# Mutational analysis of an antibody Fv designed against a PIN domain protein

The target was a PIN domain-containing protein from Candidatus Roizmanbacteria, possibly a single domain of a longer chain. The site addressed by the antibody Fv combined helix, strand and loop residues.

Target sequence: MVILVDTNILIDYFRQKDKRLTVFNKTFNGNSNRSAAICLTTVSELWSGNSMEDKNNRALTEQFLSSIRIVKNNIETAKITGELMREKKDGISFQDAEIAACALYHKLPLLTLNQKDFRKIKGIKLLPI

Starting Fv: VH: QVQLQESGAELVRPGASVKLSCKASGYKFTGLDINWVKQRPGQGLEWIGNIDPGSGSTNYNQKFKDKATLTVDKSSNTAYIQLSSPTSEDSAVYYCTRSNDIHSYWGQGTTLTVSA VL: DIQLTQSPALMSASPGEKVTMTCSASSSLDDVYWYQQKPRSSPKPWIYLTSNLASGVPARFSGSGSGTSYSLTISSMEAEDAATYYCQQLDDTPYTFGGGTKLELK

Folding the sequences together gives this model.
């Protein structure tokens, strides 16, 4: 089962000293039937962090990205993003709408720390944490 | 680091089934598809098919659907290609590859020679 | 099946010359991927997502294109650039390759 991972799941994974306690590790470690995926929005969000000014942090993040499934944003996900932003006046950020659009378009369950906000999106499938 | 270590060169007679292996290391084996690519001497690259190591689900190039069988062994992090009823047309280098659209890794290739 | 046609099949260039080779698709693609292959070696990832250089690829290489027309350009030929270059699409299975462009040093 391919599971789309929200950026905050990965930020939690990178920041915690004991990786075994992270939602990412609990979801995927030891489970051969699950694989993680990200969309390109998550790559952009990771690179926007101040920690990427450090050469070693860039190298570690690049190493992580080399071994995770990537699903693409395209013209159809862009249209879905726009529809979500039109419907959610004060709800989700543009980045969250892009991630939700990827989850909807690629028909993938979404793993996120922000369960409440994403649950409001019609048709989204959330993986319980 | 990510490595795809392929099995050694094979010399087989026509009709003798052969199984080539690709051992993956340096990443979660069930996280990404393994692809197989054929290259005959002096020729281009042909995509044979891929396999999702988690589910065992496969996609085949129709050209190879009756020739190649792709399998995995999750316990040894190894992908396999089995070639049925080999002929001289199956003499080639066989590559295993793994890609996520940004990063791509290739095995060193396995030379198969089918001789009369 | 999506067919990729590379042109030219064979070309040569002197050191310092600009080199351009093309990859044409039978239907519109999101992106193409380029590989460099030297004799007795596996293909090396060269350009991903149409225009992004793989790690270690010299800055004299560039990729461009959209829809059905894509290209790889070397701004100034160097001896080590002599190789065969393949394009690949990852839009739909089978994930087909182009027939290759062999670039020789003149």
């Amino acid at each position: 089962m391919v599971i789309l991972v929200d950026t905050n799941i990965l930020i939690d994974y990178f920041r915690q000293k004991d990786k075994r306690l992270t939602v990412f590790n609990k979801t995927f470690n030891g489970n051969s039937n699950r694989s993680a995926a990200i969309c390109l929005t998550t790559v952009s969000e990771l690179w926007s962090g101040n920690s990427m000014e450090d050469k070693n942090n860039r190298a570690l993040t690049e190493q992580f990205l080399s071994s995770i499934r990537i699903v693409k944003n395209n013209i159809e996900t862009a249209k879905i993003t726009g529809e979500l932003m039109r419907e959610k006046k004060d709800g989700i950020s543009f980045q969250d709408a892009e991630i939700a659009a990827c989850a909807l378009y690629h028909k993938l369950p979404l793993l996120t720390l922000n369960q409440k906000d994403f649950r409001k999106i019609k048709g989204i499938k959330l993986l319980p944490i | 680091q990510v490595q795809l270590q392929e099995s050694g060169a094979e010399l087989v007679r026509p009709g003798a089934s052969v199984k080539l292996s690709c051992k993956a290391s340096g990443y979660k084996f069930t996280g990404l598809d393994i692809n197989w690519v054929k290259q005959r001497p002096g020729q281009g690259l042909e995509w044979i098919g891929n396999i999702d190591p988690g589910s065992g689900s496969t996609n085949y190039n129709q050209k190879f659907k009756d020739k190649a069988t792709l399998t995995v062994d999750k316990s040894s992090n190894t992908a396999y290609i089995q070639l049925s009823s080999p002929t001289s047309e199956d003499s080639a280098v066989y590559y295993c590859t793994r890609s996520n659209d940004i990063h791509s890794y290739w095995g060193q290739g396995t030379t198969l020679t089918v001789s009369a | 099946d999506i067919q990729l046609t590379q042109s030219p099949a064979l070309m040569s260039a002197s050191p310092g010359e600009k080199v351009t080779m093309t990859c044409s698709a039978s239907s519109s693609l999101d992106d193409v991927y380029w590989y460099q292959q030297k004799p007795r070696s596996s293909p090396k990832p060269w350009i991903y997502l149409t225009s992004n250089l793989a790690s270690g690829v010299p800055a004299r290489f560039s990729g461009s294109g959209s829809g059905t027309s894509y290209s790889l350009t070397i701004s100034s030929m160097e001896a080590e650039d002599a190789a065969t270059y393949y394009c690949q699409q990852l839009d739909d299975t089978p994930y087909t390759f182009g027939g290759g462009t062999k670039l020789e040093l003149k």

Binder residues carry the prefix H: (heavy chain) or L: (light chain), and unprefixed residues belong to the target. Numbering is sequential along each chain rather than by an antibody scheme. All structures and binding effects described here were predicted by computation, and none was measured.

The starting interface centred on the target segment from L65 to K72. CDR-H3 lay along its backbone, CDR-H1 met S67 and R69, and CDR-L1 aspartates paired with K72. A second patch, from F28 to R34, contacted CDR-H1 and the framework residue H:K74. Each mutant was compared with the best design up to that point, termed the working design.

## 1. H:R98Q

In CDR-H3, H:R98 hydrogen-bonded to S67 and the backbone of S66. Its mutation to glutamine was predicted to destabilize binding and was not kept. No reliable pose emerged. Glutamine can donate hydrogen bonds, but it probably lacked the reach or charge of arginine.

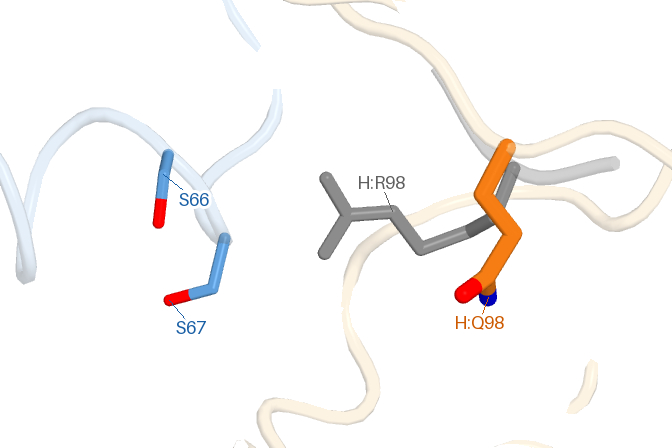
H:R98Q beside S66 and S67, with the old side chain in gray, the new one in orange and target residues in blue. Only one of the repeated predictions is pictured each time, with dashes for its possible hydrogen bonds; the text follows the consensus of the predictions, so the two can differ.

## 2. H:H103T

H:H103, also in CDR-H3, hydrogen-bonded to E62 and rested against E62 and S66. Threonine left the predicted hold on the target tighter, and the mutant became the working design. H:T103 gave up E62 but stayed against S66 and hydrogen-bonded to its backbone, while H:D101 came into contact with K72. The smaller side chain may have let the loop settle closer.

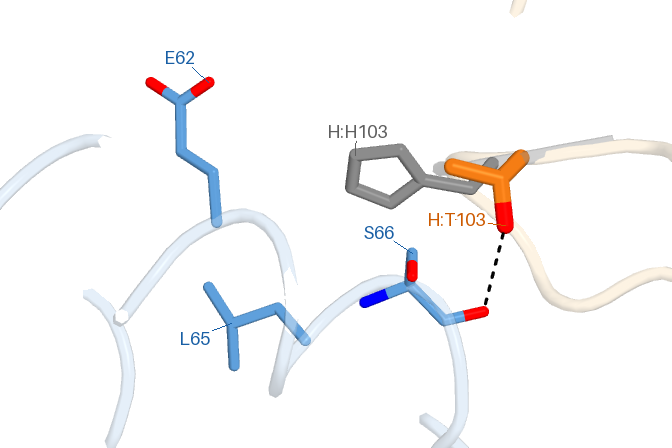
H:H103T with target residues E62, L65 and S66.

## 3. H:G54N

H:G54 in CDR-H2 only grazed S32 and N33. What asparagine produced was far weaker predicted binding, so glycine stayed. The mutant could not be placed with confidence. A side chain may have crowded the target, or the loop may have needed a backbone conformation that favors glycine.

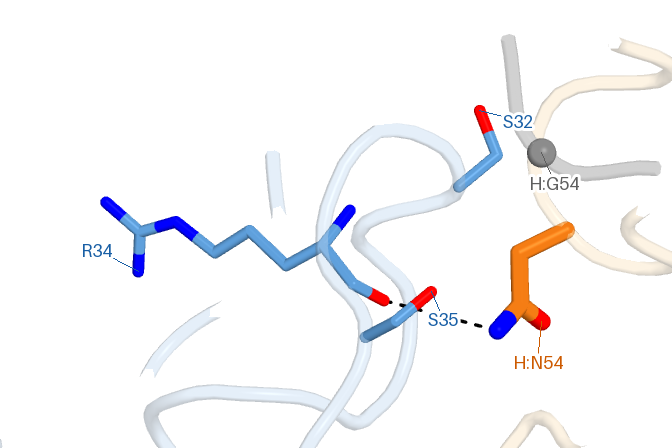
H:G54N near S32, R34 and S35.

## 4. H:N100L

The CDR-H3 residue H:N100 hydrogen-bonded to the backbone of L65 and I68 and lay against I70. Leucine was computed to be strongly destabilizing for binding and was discarded. The binding geometry became uncertain. Although similar in size to asparagine, leucine has no polar side-chain atoms and presumably left those backbone groups without a partner.

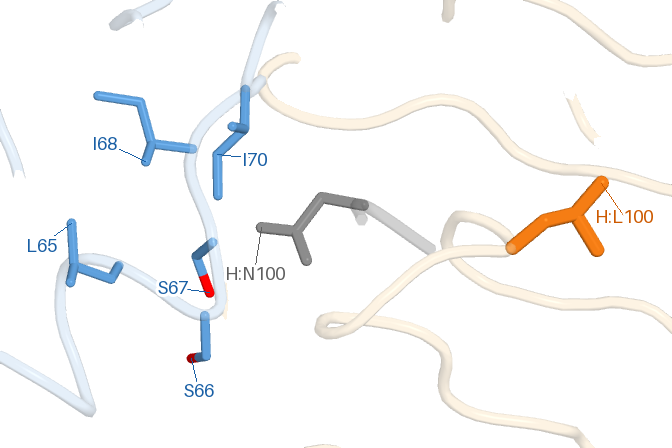
H:N100L overlaid on the earlier design's pose, with L65 to I68 and I70.

## 5. H:R98Y

Tyrosine replaced H:R98, which still bonded to S67 and the S66 backbone. This left the modelled hold far looser, and arginine was retained. No dependable complex was obtained. A rigid, neutral ring was probably unable to reproduce the hydrogen bonds of a guanidinium group on a flexible chain.

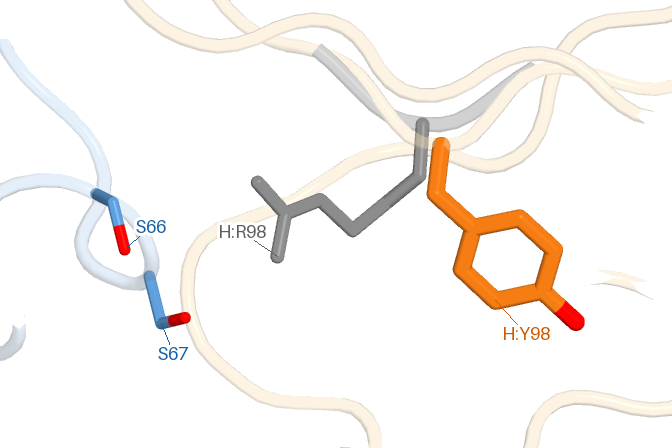
H:R98Y superimposed on the earlier design's pose, beside S66 and S67.

## 6. H:N100S

Serine was substituted for H:N100, the residue that touched I70 and bridged the L65 and I68 backbones. The mutation produced much weaker predicted binding and was dropped. The pose was again unresolved. Taken with leucine, this suggested that neither size nor polarity alone sufficed, and that the site suited an amide able to donate and accept hydrogen bonds at asparagine's reach.

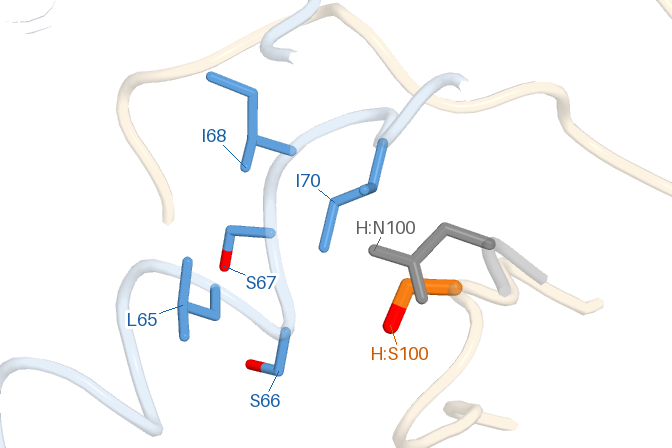
H:N100S facing L65 to I68 and I70.

## 7. H:K28H, H:D33E and H:R98L

In CDR-H1, H:K28 bonded to the F28 backbone and H:D33 formed a salt bridge with R69, while H:R98 engaged S66 and S67. Mutating them to histidine, glutamate and leucine, respectively, was predicted to destabilize binding severely, and none of the changes was kept. The mutant had no trustworthy pose. Loss of the arginine was a plausible cause given its earlier replacements, but the individual effects could not be separated.

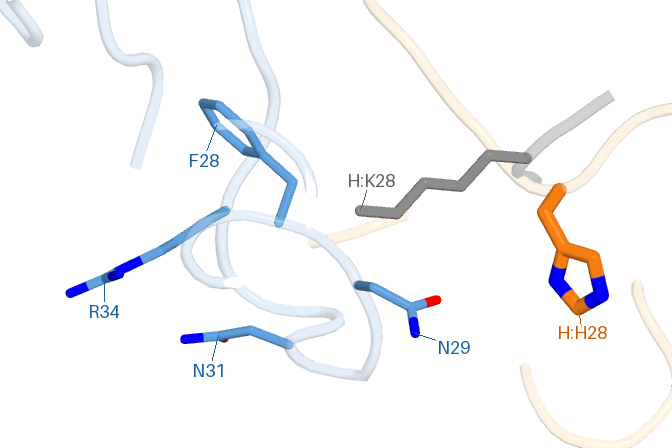
H:K28H laid onto the earlier design's pose, with F28, N29, N31 and R34.

## 8. H:D101T

H:D101 in CDR-H3 leaned on K72 without forming a salt bridge. Threonine left the computed hold tighter and entered the working design. H:T101 kept the K72 contact, packed against I70 and hydrogen-bonded to the I70 backbone. Its hydroxyl and methyl groups apparently suited a spot where exposed backbone adjoined a hydrophobic side chain.

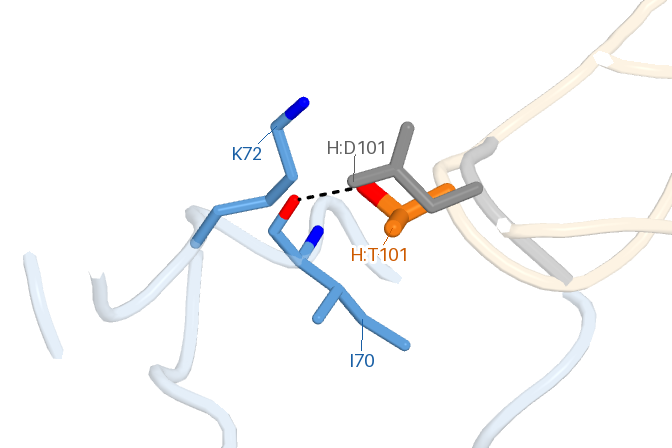
H:D101T between I70 and K72.

## 9. H:N100V and L:D30Y

Valine replaced H:N100, which bonded to the L65 and I68 backbones, and tyrosine replaced L:D30, which formed a salt bridge from CDR-L1 to K72. What the pair produced was far weaker predicted binding, and both were set aside. No reliable contacts could be assigned. Removal of the amide again offered an explanation, although the lost negative charge may also have contributed.

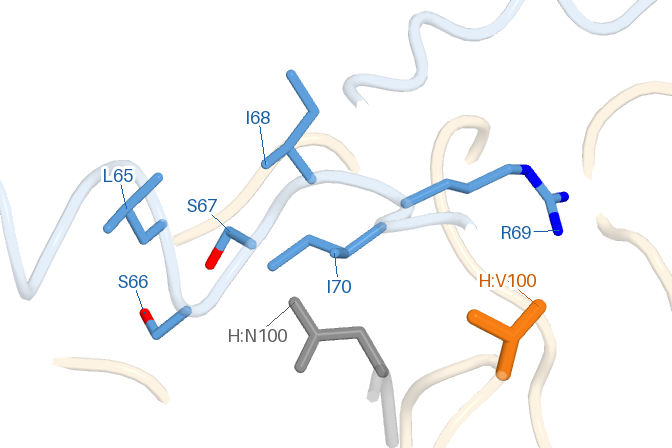
H:N100V overlaid on the earlier design's pose, along L65 to I70.

## 10. H:S99D and L:D92S

Neither H:S99 in CDR-H3 nor L:D92 in CDR-L3 touched the target consistently. Their mutation to aspartate and serine, respectively, was predicted to stabilize binding, and both were carried forward. The new residues also made no lasting target contact, so the contacts did not explain the gain, and neither mutation could be credited alone.

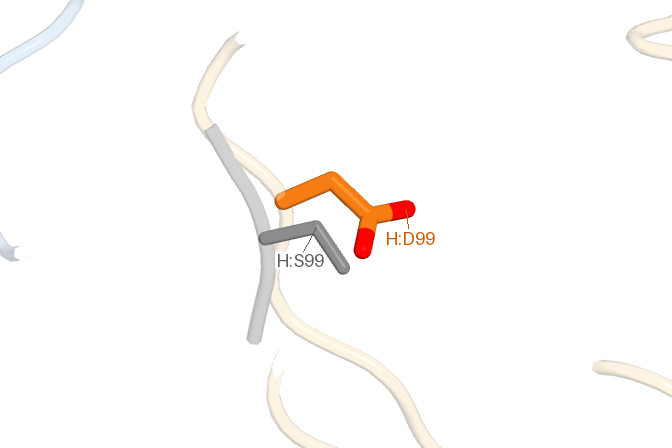
H:S99D, with no target residue near enough to be drawn.

## 11. H:L32I

H:L32 in CDR-H1 sat against S67 and R69. Isoleucine left the predicted hold looser, and leucine remained. H:I32 touched S67 and I68 but no longer R69, and H:R98 lost its hydrogen bond to S67. Branching nearer the backbone seems to have shifted the packing and disturbed a neighboring polar contact.

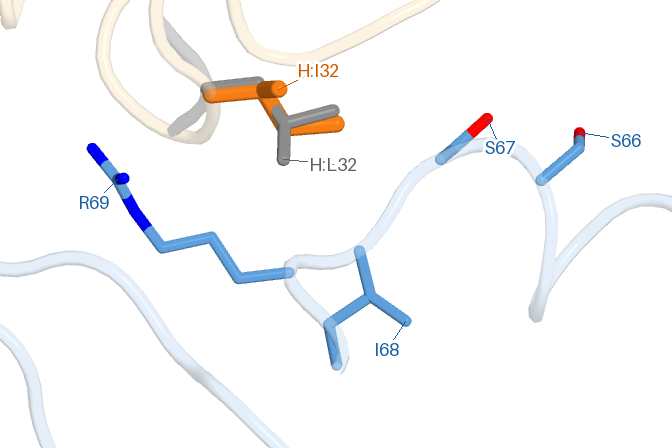
H:L32I against S66, S67, I68 and R69.

## 12. H:K28T

At this stage H:K28 hydrogen-bonded to the backbone of F28 and R34. Threonine produced weaker modelled binding and was not adopted. H:T28 had no persistent contact with the target, probably because it was too short to reach the carbonyls available to lysine.

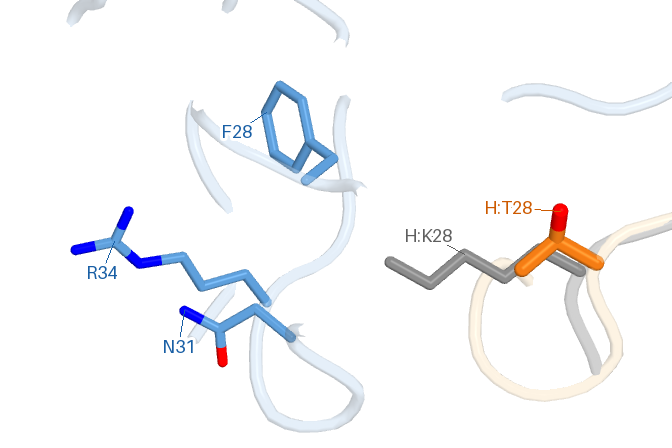
H:K28T with F28, N31 and R34.

## 13. H:G31S, H:P53A and L:L49D

H:G31 in CDR-H1 bonded to R69 through its own backbone, H:P53 in CDR-H2 had no regular target contact, and L:L49 in CDR-L2 just brushed K72. Their mutation to serine, alanine and aspartate was computed to stabilize binding, and all three joined the working design.

H:S31 preserved the backbone bond, H:A53 still lacked a steady contact, and L:D49 formed a salt bridge with K72. Hydrogen bonds appeared from L:Y33 to K72 and from H:K74 to N33, and that from H:T103 to the S66 backbone, which had lapsed, returned. Meanwhile H:T30 lost its packing against S32, and H:T101 lost its contacts with I70. Charge pairing at K72 was a plausible source of the gain, but no mutant isolated it.

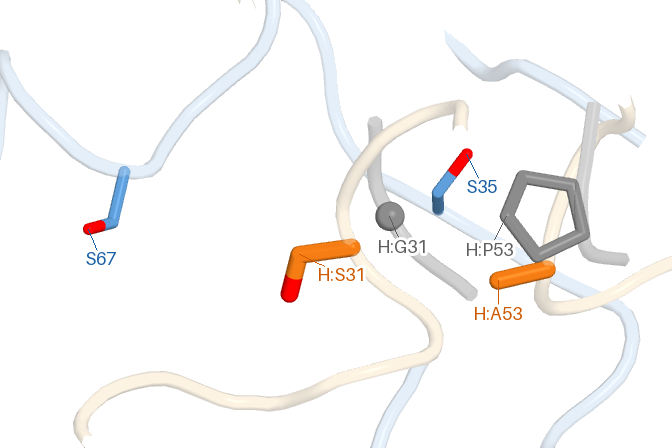
H:G31S and H:P53A with S35 and S67.

## 14. H:S55D

H:S55 in CDR-H2 made only marginal contact with M1 and N33. Aspartate left the predicted hold tighter and was kept. H:D55 hydrogen-bonded to the M1 backbone and packed against N33. The longer, acidic side chain probably reached a donor at the start of the target chain that serine could not use.

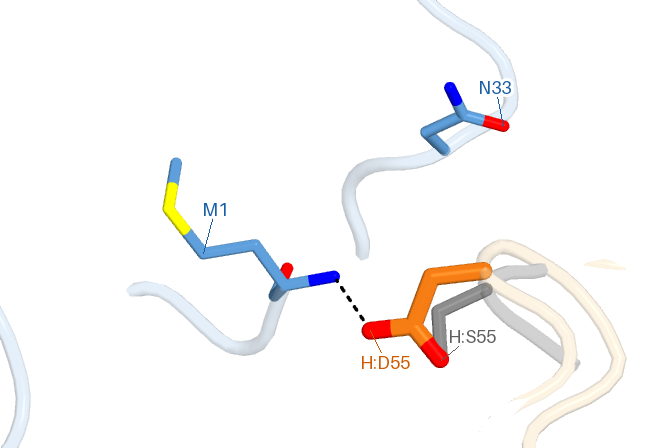
H:S55D beside M1 and N33.

## The final design and the preferences of the site

Mutant 14 was the best design overall, with a confidently modelled interface and far better predicted binding than the starting Fv. It carried H:G31S, H:P53A, H:S55D, H:S99D, H:D101T, H:H103T, L:L49D and L:D92S.

Final Fv: VH: QVQLQESGAELVRPGASVKLSCKASGYKFTSLDINWVKQRPGQGLEWIGNIDAGDGSTNYNQKFKDKATLTVDKSSNTAYIQLSSPTSEDSAVYYCTRDNTITSYWGQGTTLTVSA VL: DIQLTQSPALMSASPGEKVTMTCSASSSLDDVYWYQQKPRSSPKPWIYDTSNLASGVPARFSGSGSGTSYSLTISSMEAEDAATYYCQQLDSTPYTFGGGTKLELK

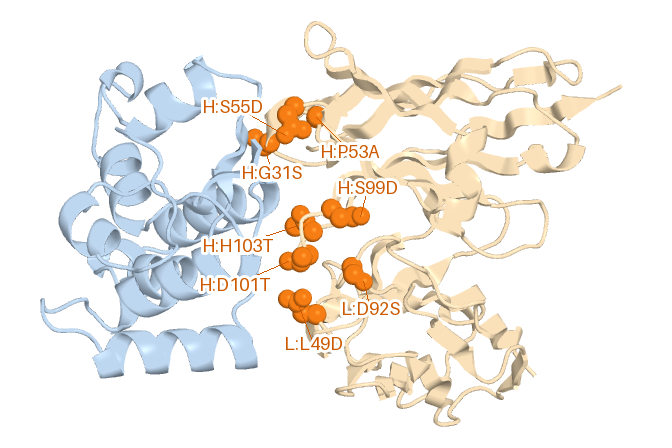
The final complex, with the target in pale blue, the binder in pale orange and side chains that differ from the start as orange spheres.

The predictions favored a binder that hydrogen-bonded to the target backbone from L65 to I68, using the long, charged H:R98, the amide of H:N100 and the small hydroxyl-bearing H:T103. Hydrophobic packing flanked these bonds, with H:L32 against S67 and R69 and H:I102 against I70. The target's basic residues were met by acids: H:D33 and H:D52 at R69, and L:D31 and L:D49, assisted by L:Y33, at K72. Around the second patch, the favored design placed long lysines at H:K28, by then bonded to N29, and at H:K74, bonded to S32 and N33, with the acidic H:D55 reaching M1.

The predictions argued against replacing H:R98 or H:N100, enlarging H:G54 to asparagine, shortening H:K28, or exchanging H:L32 for its β-branched isomer.